# Designing a minibinder for a DUF2267 protein

The target is a DUF2267 domain-containing protein from Rhodobacterales, possibly just one domain of it.

Target sequence: MTLQVTLTPDLVQAPLVTFGFDPFEARLVSIMRHFVAAANAPGSQAWHRAFVIAAENWGEAHGLAVAHTLWPVVRELLELREGDFTSNDPLDLDTRDLLTTDEAQFIAMLHHMRRDHTAKARDAVEALTHGQMNPDLIRAGLSFADRFPSGARQRLRGTPALRVVG

Starting binder: MSEEEIKEIEEKLKEYAKKIKLNPLFGKTITDREDYKNAVVSLAMEDFNIELSDEDAEILADLFKKALEEQ

A model of the two together, with the target as the first chain:
């Protein structure tokens, strides 16, 4: 069984475009979905596809780094949730551009961590963990965010550089 | 981007604004001006295959924010 739940009566599906995620974050959705599928069907090609798609998105070196660093975040979350994390089938074109609530909270956690929005990142973690604030998930998410920060966060924490305001 | 393309994107943004009120995550991910810009840039690329200039993204982000406030 690769995915047990595609859509339920109490599940809200909302268009990816309406969440305010940047292009990098929007592309993580497909990678996350393949990792979830791989966890549900370890003998499938989903694990390989996650890395292939990452390489297509960002090139082999950078794509490998993104996927390799994202997997621990997904793994910690899936272990905590014990199979009740709801993710759309990455191969289903009808839901490709829609996010479940769980998926949106996952990307929102990374979105806010990458921007040092600590309070909002904490809110996303609380929703994802059903209040448990799991330290392994938080550590993995922050490690991802430190390696792939937003442009604004990078300017605030790194060496000053000339930038177009915006 | 043509005036017709801007109007089409604006109409789609109004449609999405109406749907967002049904989303329990409304307001949790769109909080800063950057977030509004990201949403309109994504819409233009995904639905219209248009790469927005920074100026057009700013204009459409303001329209998107207004449409959301009207819901």
């Amino acid at each position: 069984m690769t995915l047990q739940v595609t859509l339920t009566p109490d599940l809200v599906q909302a268009p990816l475009v309406t969440f305010g995620f940047d292009p990098f974050e929007a592309r993580l959705v497909s990678i996350m979905r393949h990792f979830v599928a791989a966890a549900n069907a370890p003998g499938s090609q989903a694990w390989h596809r996650a890395f292939v798609i990452a390489a297509e998105n960002w090139g082999e070196a950078h794509g490998l780094a993104v996927a390799h660093t994202l997997w621990p975040v997904v793994r910690e979350l899936l272990e905590l949730r014990e199979g009740d994390f709801t993710s759309n089938d990455p191969l289903d074109l009808d839901t490709r551009d829609l996010l479940t609530t769980d998926e949106a909270q996952f990307i929102a956690m990374l979105h806010h961590m990458r921007r040092d929005h600590t309070a909002k990142a904490r809110d996303a973690v609380e929703a994802l963990t059903h209040g448990q604030m799991n330290p392994d998930l938080i550590r993995a998410g922050l490690s991802f965010a430190d390696r792939f920060p937003s442009g604004a966060r990078q300017r605030l924490r790194g060496t000053p550089a000339l930038r177009v305001v915006g | 981007m043509s005036e017709e393309e801007i109007k089409e994107i604006e109409e789609k943004l109004k449609e999405y604004a109406k749907k967002i009120k049904l989303n329990p995550l409304f307001g949790k991910t769109i909080t800063d001006r950057e977030d509004y810009k990201n949403a309109v840039v994504s819409l233009a690329m995904e639905d219209f295959n248009i790469e927005l200039s920074d100026e057009d993204a700013e204009i459409l982000a303001d329209l998107f924010k207004k449409a959301l406030e009207e819901q």

Every structure here is predicted, and every binding outcome is inferred from those predictions rather than measured.

## Trial 1: I30V

Does the binder replacement I30V make association with the target less stable? No, predicted stability is about the same. The starting binder has no reliable docked position. The smaller valine, in the binder's loop, rests against target F19, but brings no clear gain. The starting design remains the current lead.

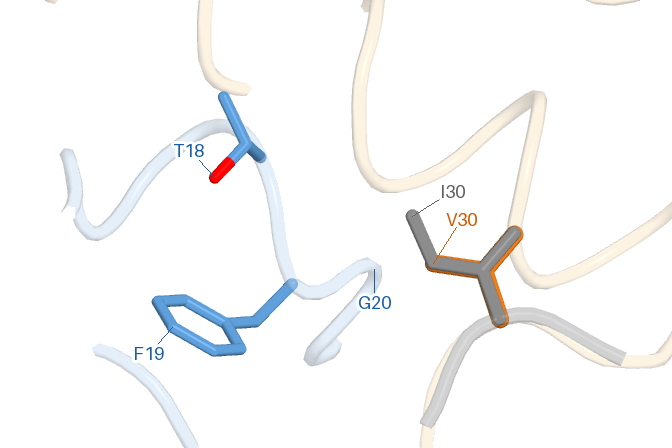
I30V near target T18, F19 and G20, with the old side chain gray, the new one orange and target residues blue. Each close-up shows one of several predicted models, with close polar atoms joined by dashes; the discussion ignores those that don't recur across predictions.

## Trial 2: L22M

Is L22M a gain, a loss or neutral for binding? Neutral, by prediction. Swapping one hydrophobic side chain for another in the binder's first helix leaves the docking uncertain, so there are no contacts to interpret. Leucine stays.

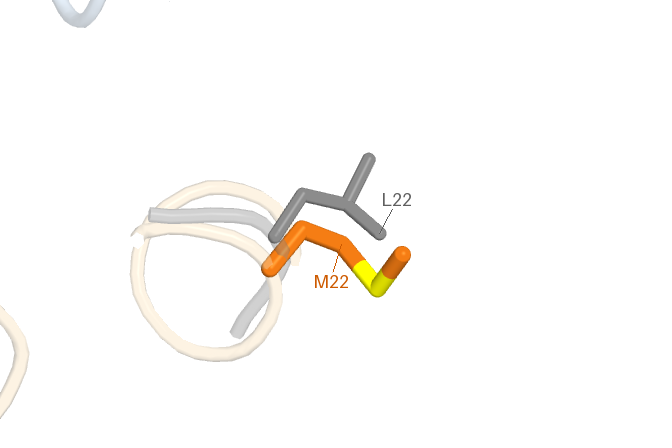
L22M, with no target residue close enough to draw.

## Trial 3: D35E

Would you expect D35E to help the binder engage the target? Yes, it is predicted to help. The binder now docks credibly, with E35 in its second helix leaning on target H111 and hydrogen bonding to it. Glutamate carries the same charge as aspartate on a longer arm, which probably lets it reach the histidine. This becomes the current lead.

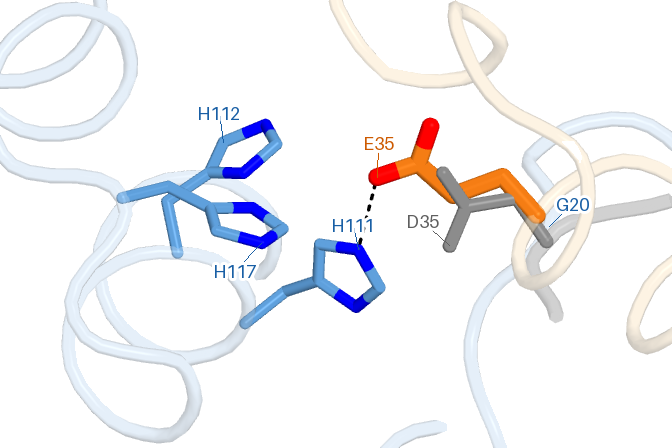
D35E beside target G20, H111, H112 and H117.

## Trial 4: T29L, I30W and E46I

What do T29L, I30W and E46I together mean for binding? Greatly reduced binding in the prediction, with no dependable pose. In the lead, binder T29 hydrogen bonds to the backbone of target F19 and touches F21 and A108. Binder I30 lies against target F19 and G20, and binder E46 against V17.

Leucine lacks threonine's hydroxyl and tryptophan may crowd the loop, but the effects cannot be separated. None is kept.

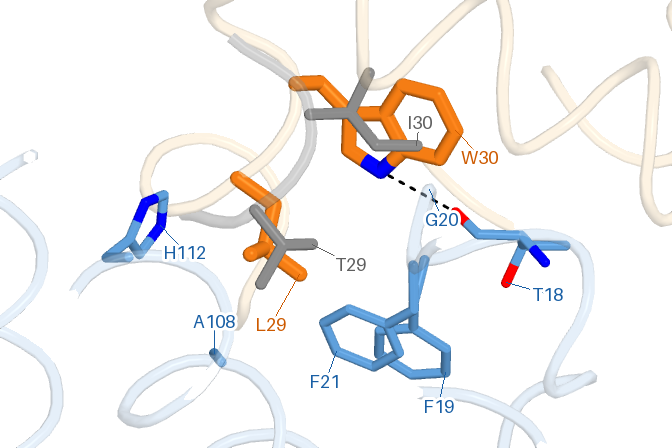
T29L and I30W among target T18, F19, G20, F21, A108 and H112.

## Trial 5: L25A, A39S and E46Q

Do L25A, A39S and E46Q make a weaker or stronger partner? Stronger, the prediction suggests. Binder A39 only grazed target V17 and G20, whereas S39 sits against T18 and hydrogen bonds to the backbone of T18 and G20. A small hydroxyl suits such exposed backbone.

Binder A25 gives up most of leucine's contact with target F19, T101, A104 and Q105, while Q46 still touches V17. Elsewhere, binder N23 gains a hydrogen bond to the target's V12 backbone, and binder D32 a salt bridge to K120. The three replacements share the credit and enter the current lead.

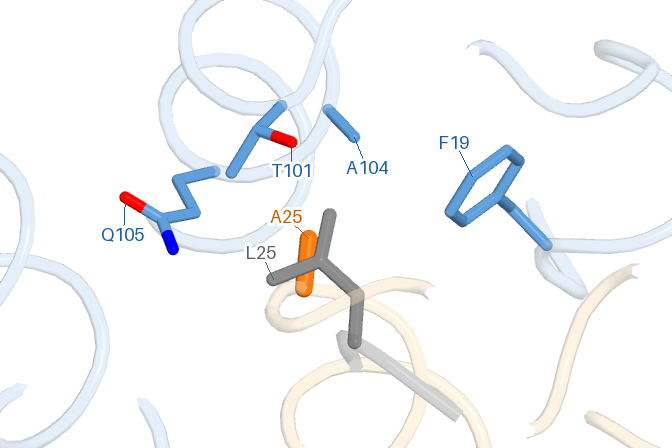
L25A facing target F19, T101, A104 and Q105.

## Trial 6: P24I

Does P24I make the association less stable? Yes, it is predicted to be less stable. The binder's proline rested on target T101, but isoleucine finds no lasting contact. Binder F26 moves against target F19, T101 and A104, while binder N23 and T29 lose their hydrogen bonds to the target backbone. Proline's rigid ring may hold the loop in shape, and it stays.

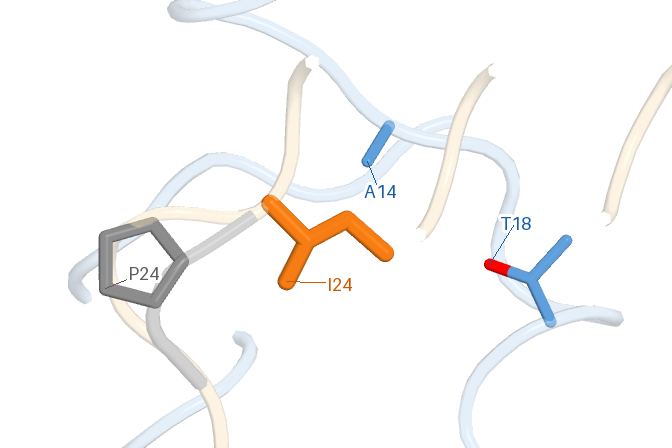
P24I near target A14 and T18, with the old binder laid onto the new pose.

## Trial 7: I30M and F64H

Do I30M and F64H amount to a gain, a loss or no change? A predicted loss. Binder M30 keeps target F19 but lets go of G20. In the binder's third helix, F64 brushed target T18, and the smaller histidine holds no contact. The salt bridge from binder D32 to target K120 also disappears. Either replacement could be responsible, and both are dropped.

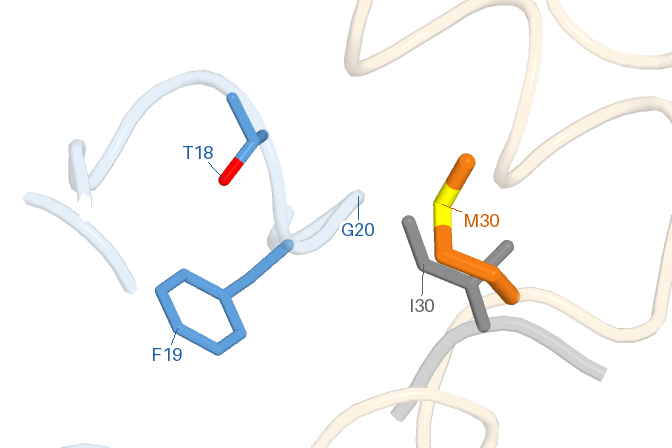
I30M next to target T18, F19 and G20.

## Trial 8: A25L, K28R and E34Q

Should A25L, K28R and E34Q help engagement? No, they are expected to hinder it. Binder L25 regains contact with target T101 and Q105, but R28 loses both the hydrogen bond from its backbone to target H112 and lysine's contact with A127. Neutral Q34 cannot form the salt bridge that binder E34 made with target R115.

The links from binder N23 to target V12 and from binder D32 to K120 also go. These polar losses plausibly outweigh the added packing, and the lead stands.

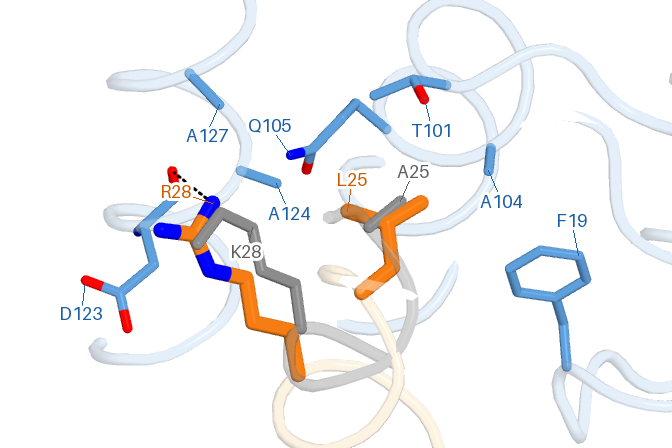
A25L and K28R with target F19, T101, A104, Q105, D123, A124 and A127.

## Trial 9: N23H

What is the consequence of N23H for binding? Enhanced binding is predicted. In the binder's loop, asparagine hydrogen bonded to the backbone of target V12 and touched A14 and F19. Histidine bonds to the L99 backbone instead and nestles among V12, Q13, A14, F19 and T101.

A ring that can both pack and hydrogen bond seems to suit this partly polar site. Although the bridge from binder D32 to target K120 is lost, H23 joins the current lead.

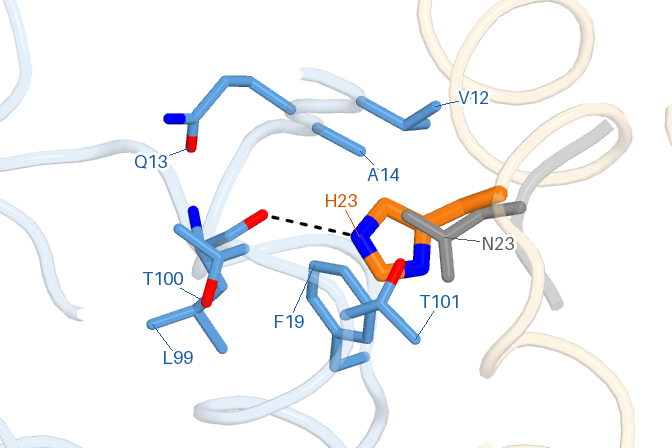
N23H among target V12, Q13, A14, F19, L99, T100 and T101.

## Trial 10: A25L and N38H

Is the variant with A25L and N38H a weaker or stronger partner? Much weaker, by prediction. Binder L25 presses on target A104 and Q105. Binder H38 keeps asparagine's hydrogen bond to the target's G20 backbone, but trades contact with F21 for D22.

Meanwhile, binder H23 loses its bond to target L99 and binder I20 leaves F19. The extra bulk may shift how the binder sits, though neither replacement is tested alone. Both are discarded.

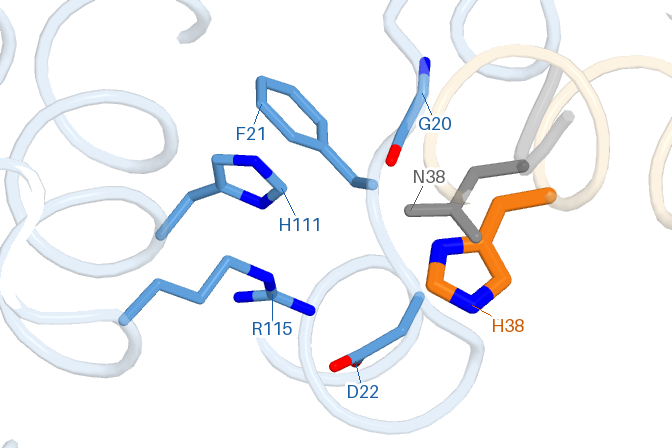
N38H beside target G20, F21, D22, H111 and R115.

## Trial 11: H23I, I30F and N38D

Do H23I, I30F and N38D destabilize the association? Yes, severely in the model, which no longer places the binder reliably. Isoleucine cannot supply binder H23's hydrogen bond to target L99, and phenylalanine adds bulk where binder I30 met F19. Aspartate lacks the donor that binder N38 probably offers the target's G20 backbone, and brings negative charge near target D22. Any of these could matter, and the lead is unchanged.

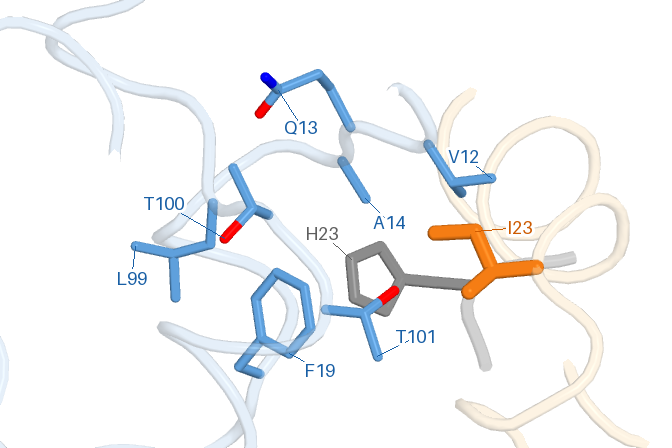
H23I with target V12, Q13, A14, F19, L99, T100 and T101, the variant laid onto the earlier design's pose.

## Trial 12: P24A, E34R and Q46S

Are P24A, E34R and Q46S a gain, a loss or neutral? A large predicted loss, with the docking left uncertain. Binder P24 had touched target V12 and T101, and binder Q46 had touched V17. Both become smaller, while E34R turns the partner of target R115 into a like charge. Repulsion and a looser loop are plausible causes, and nothing is carried forward.

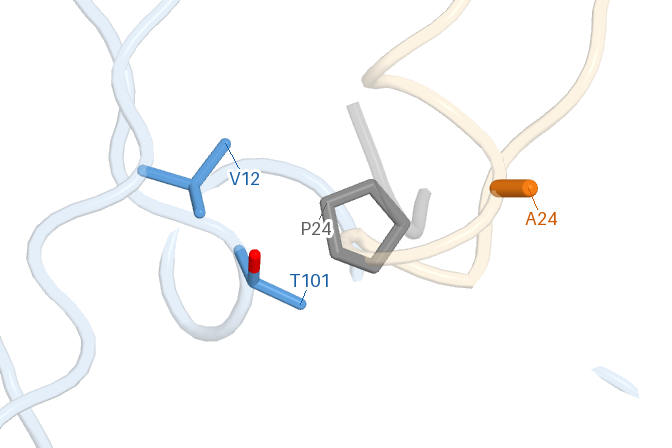
P24A near target V12 and T101, the variant laid onto the earlier design's pose.

## Trial 13: E15K, I20L and S39A

Would E15K, I20L and S39A help the binder engage? No, they should hinder it badly, according to the prediction. Binder position 15 makes no lasting contact with either charge, and L20 touches target T18 and F19 as isoleucine did. Binder A39 still meets target T18 but loses serine's hydrogen bonds to the T18 and G20 backbone. That makes the missing hydroxyl the likeliest, though unproven, cause. The lead holds.

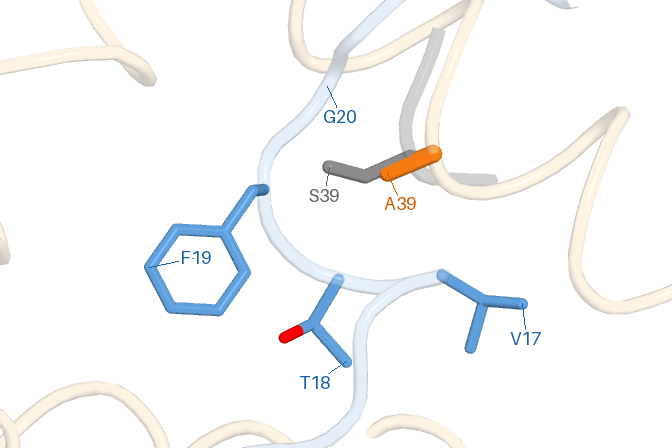
S39A against target V17, T18, F19 and G20.

## Trial 14: L43I and F64Y

How do L43I and F64Y affect binding? Predicted binding is greatly enhanced. In the binder's second helix, I43 settles against target V17, which leucine only skimmed. Binder Y64 turns phenylalanine's glancing contact into a hydrogen bond to the target's T18 backbone, and binder S39 gains a bond to the V17 backbone.

A closer hydrophobic fit and an added hydroxyl probably secure the same stretch of target, although their shares are unknown. Both enter the current lead.

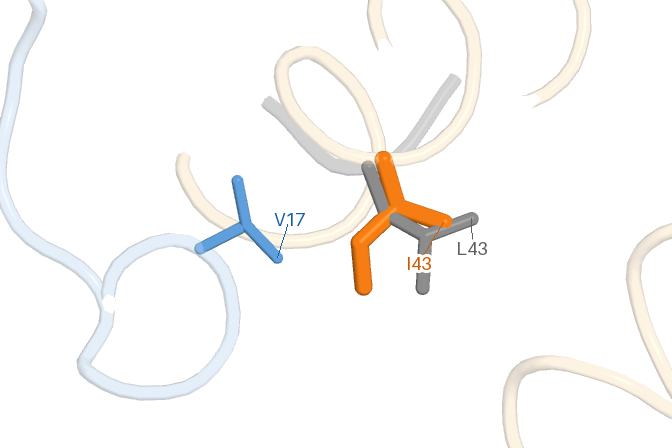
L43I beside target V17.

## Trial 15: S39L

Does S39L make a weaker or stronger partner? Far weaker, the model indicates. Leucine still touches target T18, but serine's hydrogen bonds to the backbone of V17, T18 and G20 vanish. Binder H23 and P24 also leave target V12, and binder T29 loses its bond to F19. A bulky nonpolar group apparently unsettles the neighboring loop too. Serine stays.

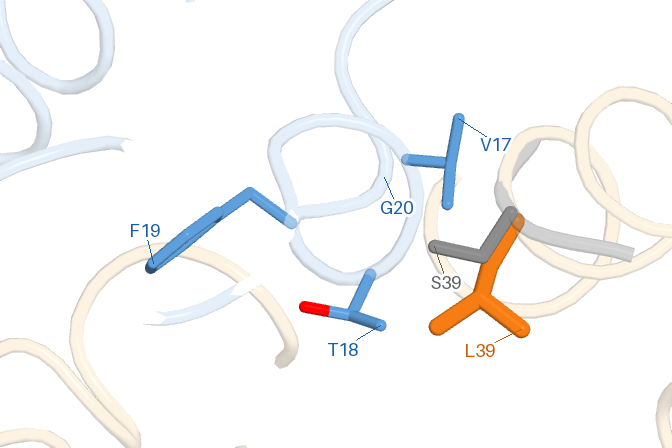
S39L against target V17, T18, F19 and G20.

## Trial 16: E34D, E35Q and N38H

Do E34D, E35Q and N38H make the association less stable? Yes, far less stable by prediction. Binder D34 keeps its charge but loses target R115, presumably because it is too short. Binder Q35 preserves the hydrogen bond to target H111, while H38 touches the same residues as asparagine without bonding to G20.

Binder T29 and T31 also lose hydrogen bonds to target F19 and K120, respectively. Blame cannot be assigned to one replacement, and all are dropped.

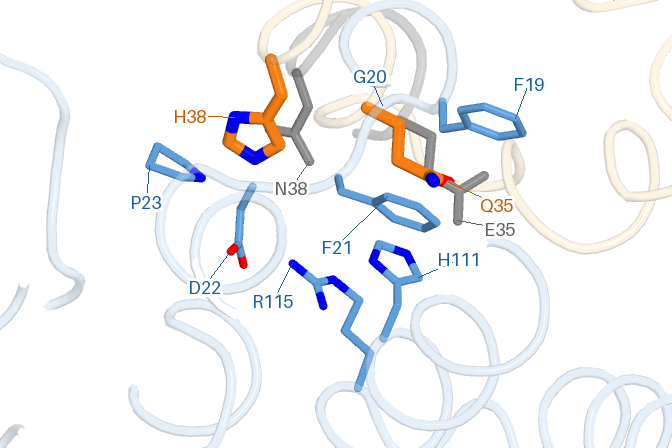
N38H and E35Q with target F19, G20, F21, D22, P23, H111 and R115.

## Trial 17: S39M

Is S39M a gain, a loss or neutral? A large predicted loss. Methionine spreads across target T18, F19 and G20 but forms none of serine's hydrogen bonds. Binder Y64 loses its bond to target T18, and binder E35 slips off G20. As with leucine, nonpolar contact seems a poor substitute for the hydroxyl, so serine remains.

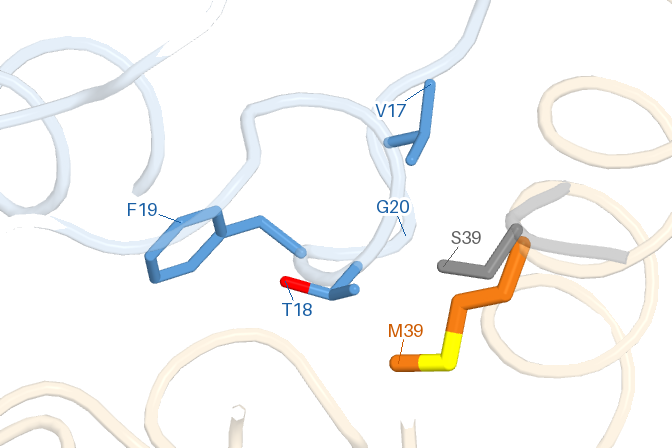
S39M against target V17, T18, F19 and G20.

## What the target wants from a binder

The best design comes from trial 14 and carries N23H, L25A, D35E, A39S, L43I, E46Q and F64Y. It docks with high confidence and is predicted to bind far better than the starting design.

Final binder: MSEEEIKEIEEKLKEYAKKIKLHPAFGKTITDREEYKNSVVSIAMQDFNIELSDEDAEILADLYKKALEEQ

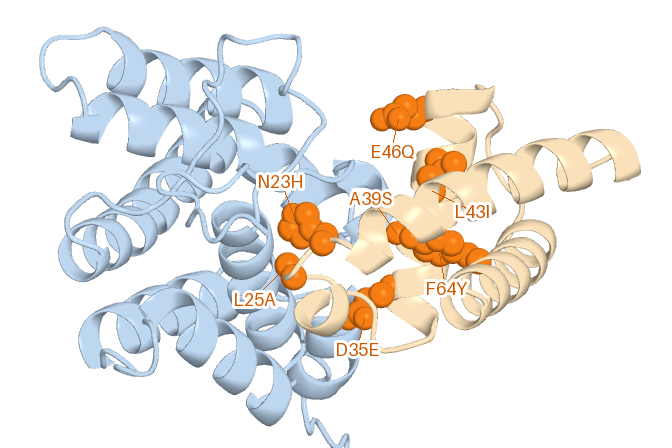
The final complex, with the target pale blue, the binder pale orange and side chains that differ from the start shown as orange spheres.

The predictions favor hydrogen bonds to the target backbone from V17 to G20, supplied by binder T29, N38, S39 and Y64. Binder Y16, I20, I30 and I43 pack around that stretch. In the binder's loop, the models prefer histidine at 23, reaching target L99, and a rigid proline at 24. In its second helix, they favor glutamate's length at 34 and 35, for target R115 and H111.

The clearest things to avoid are large nonpolar residues at binder position 39 and isoleucine in place of P24. Evidence from combined replacements also argues, less firmly, against shortening E34 or removing its charge, replacing N38, and adding bulk at 25 or 30.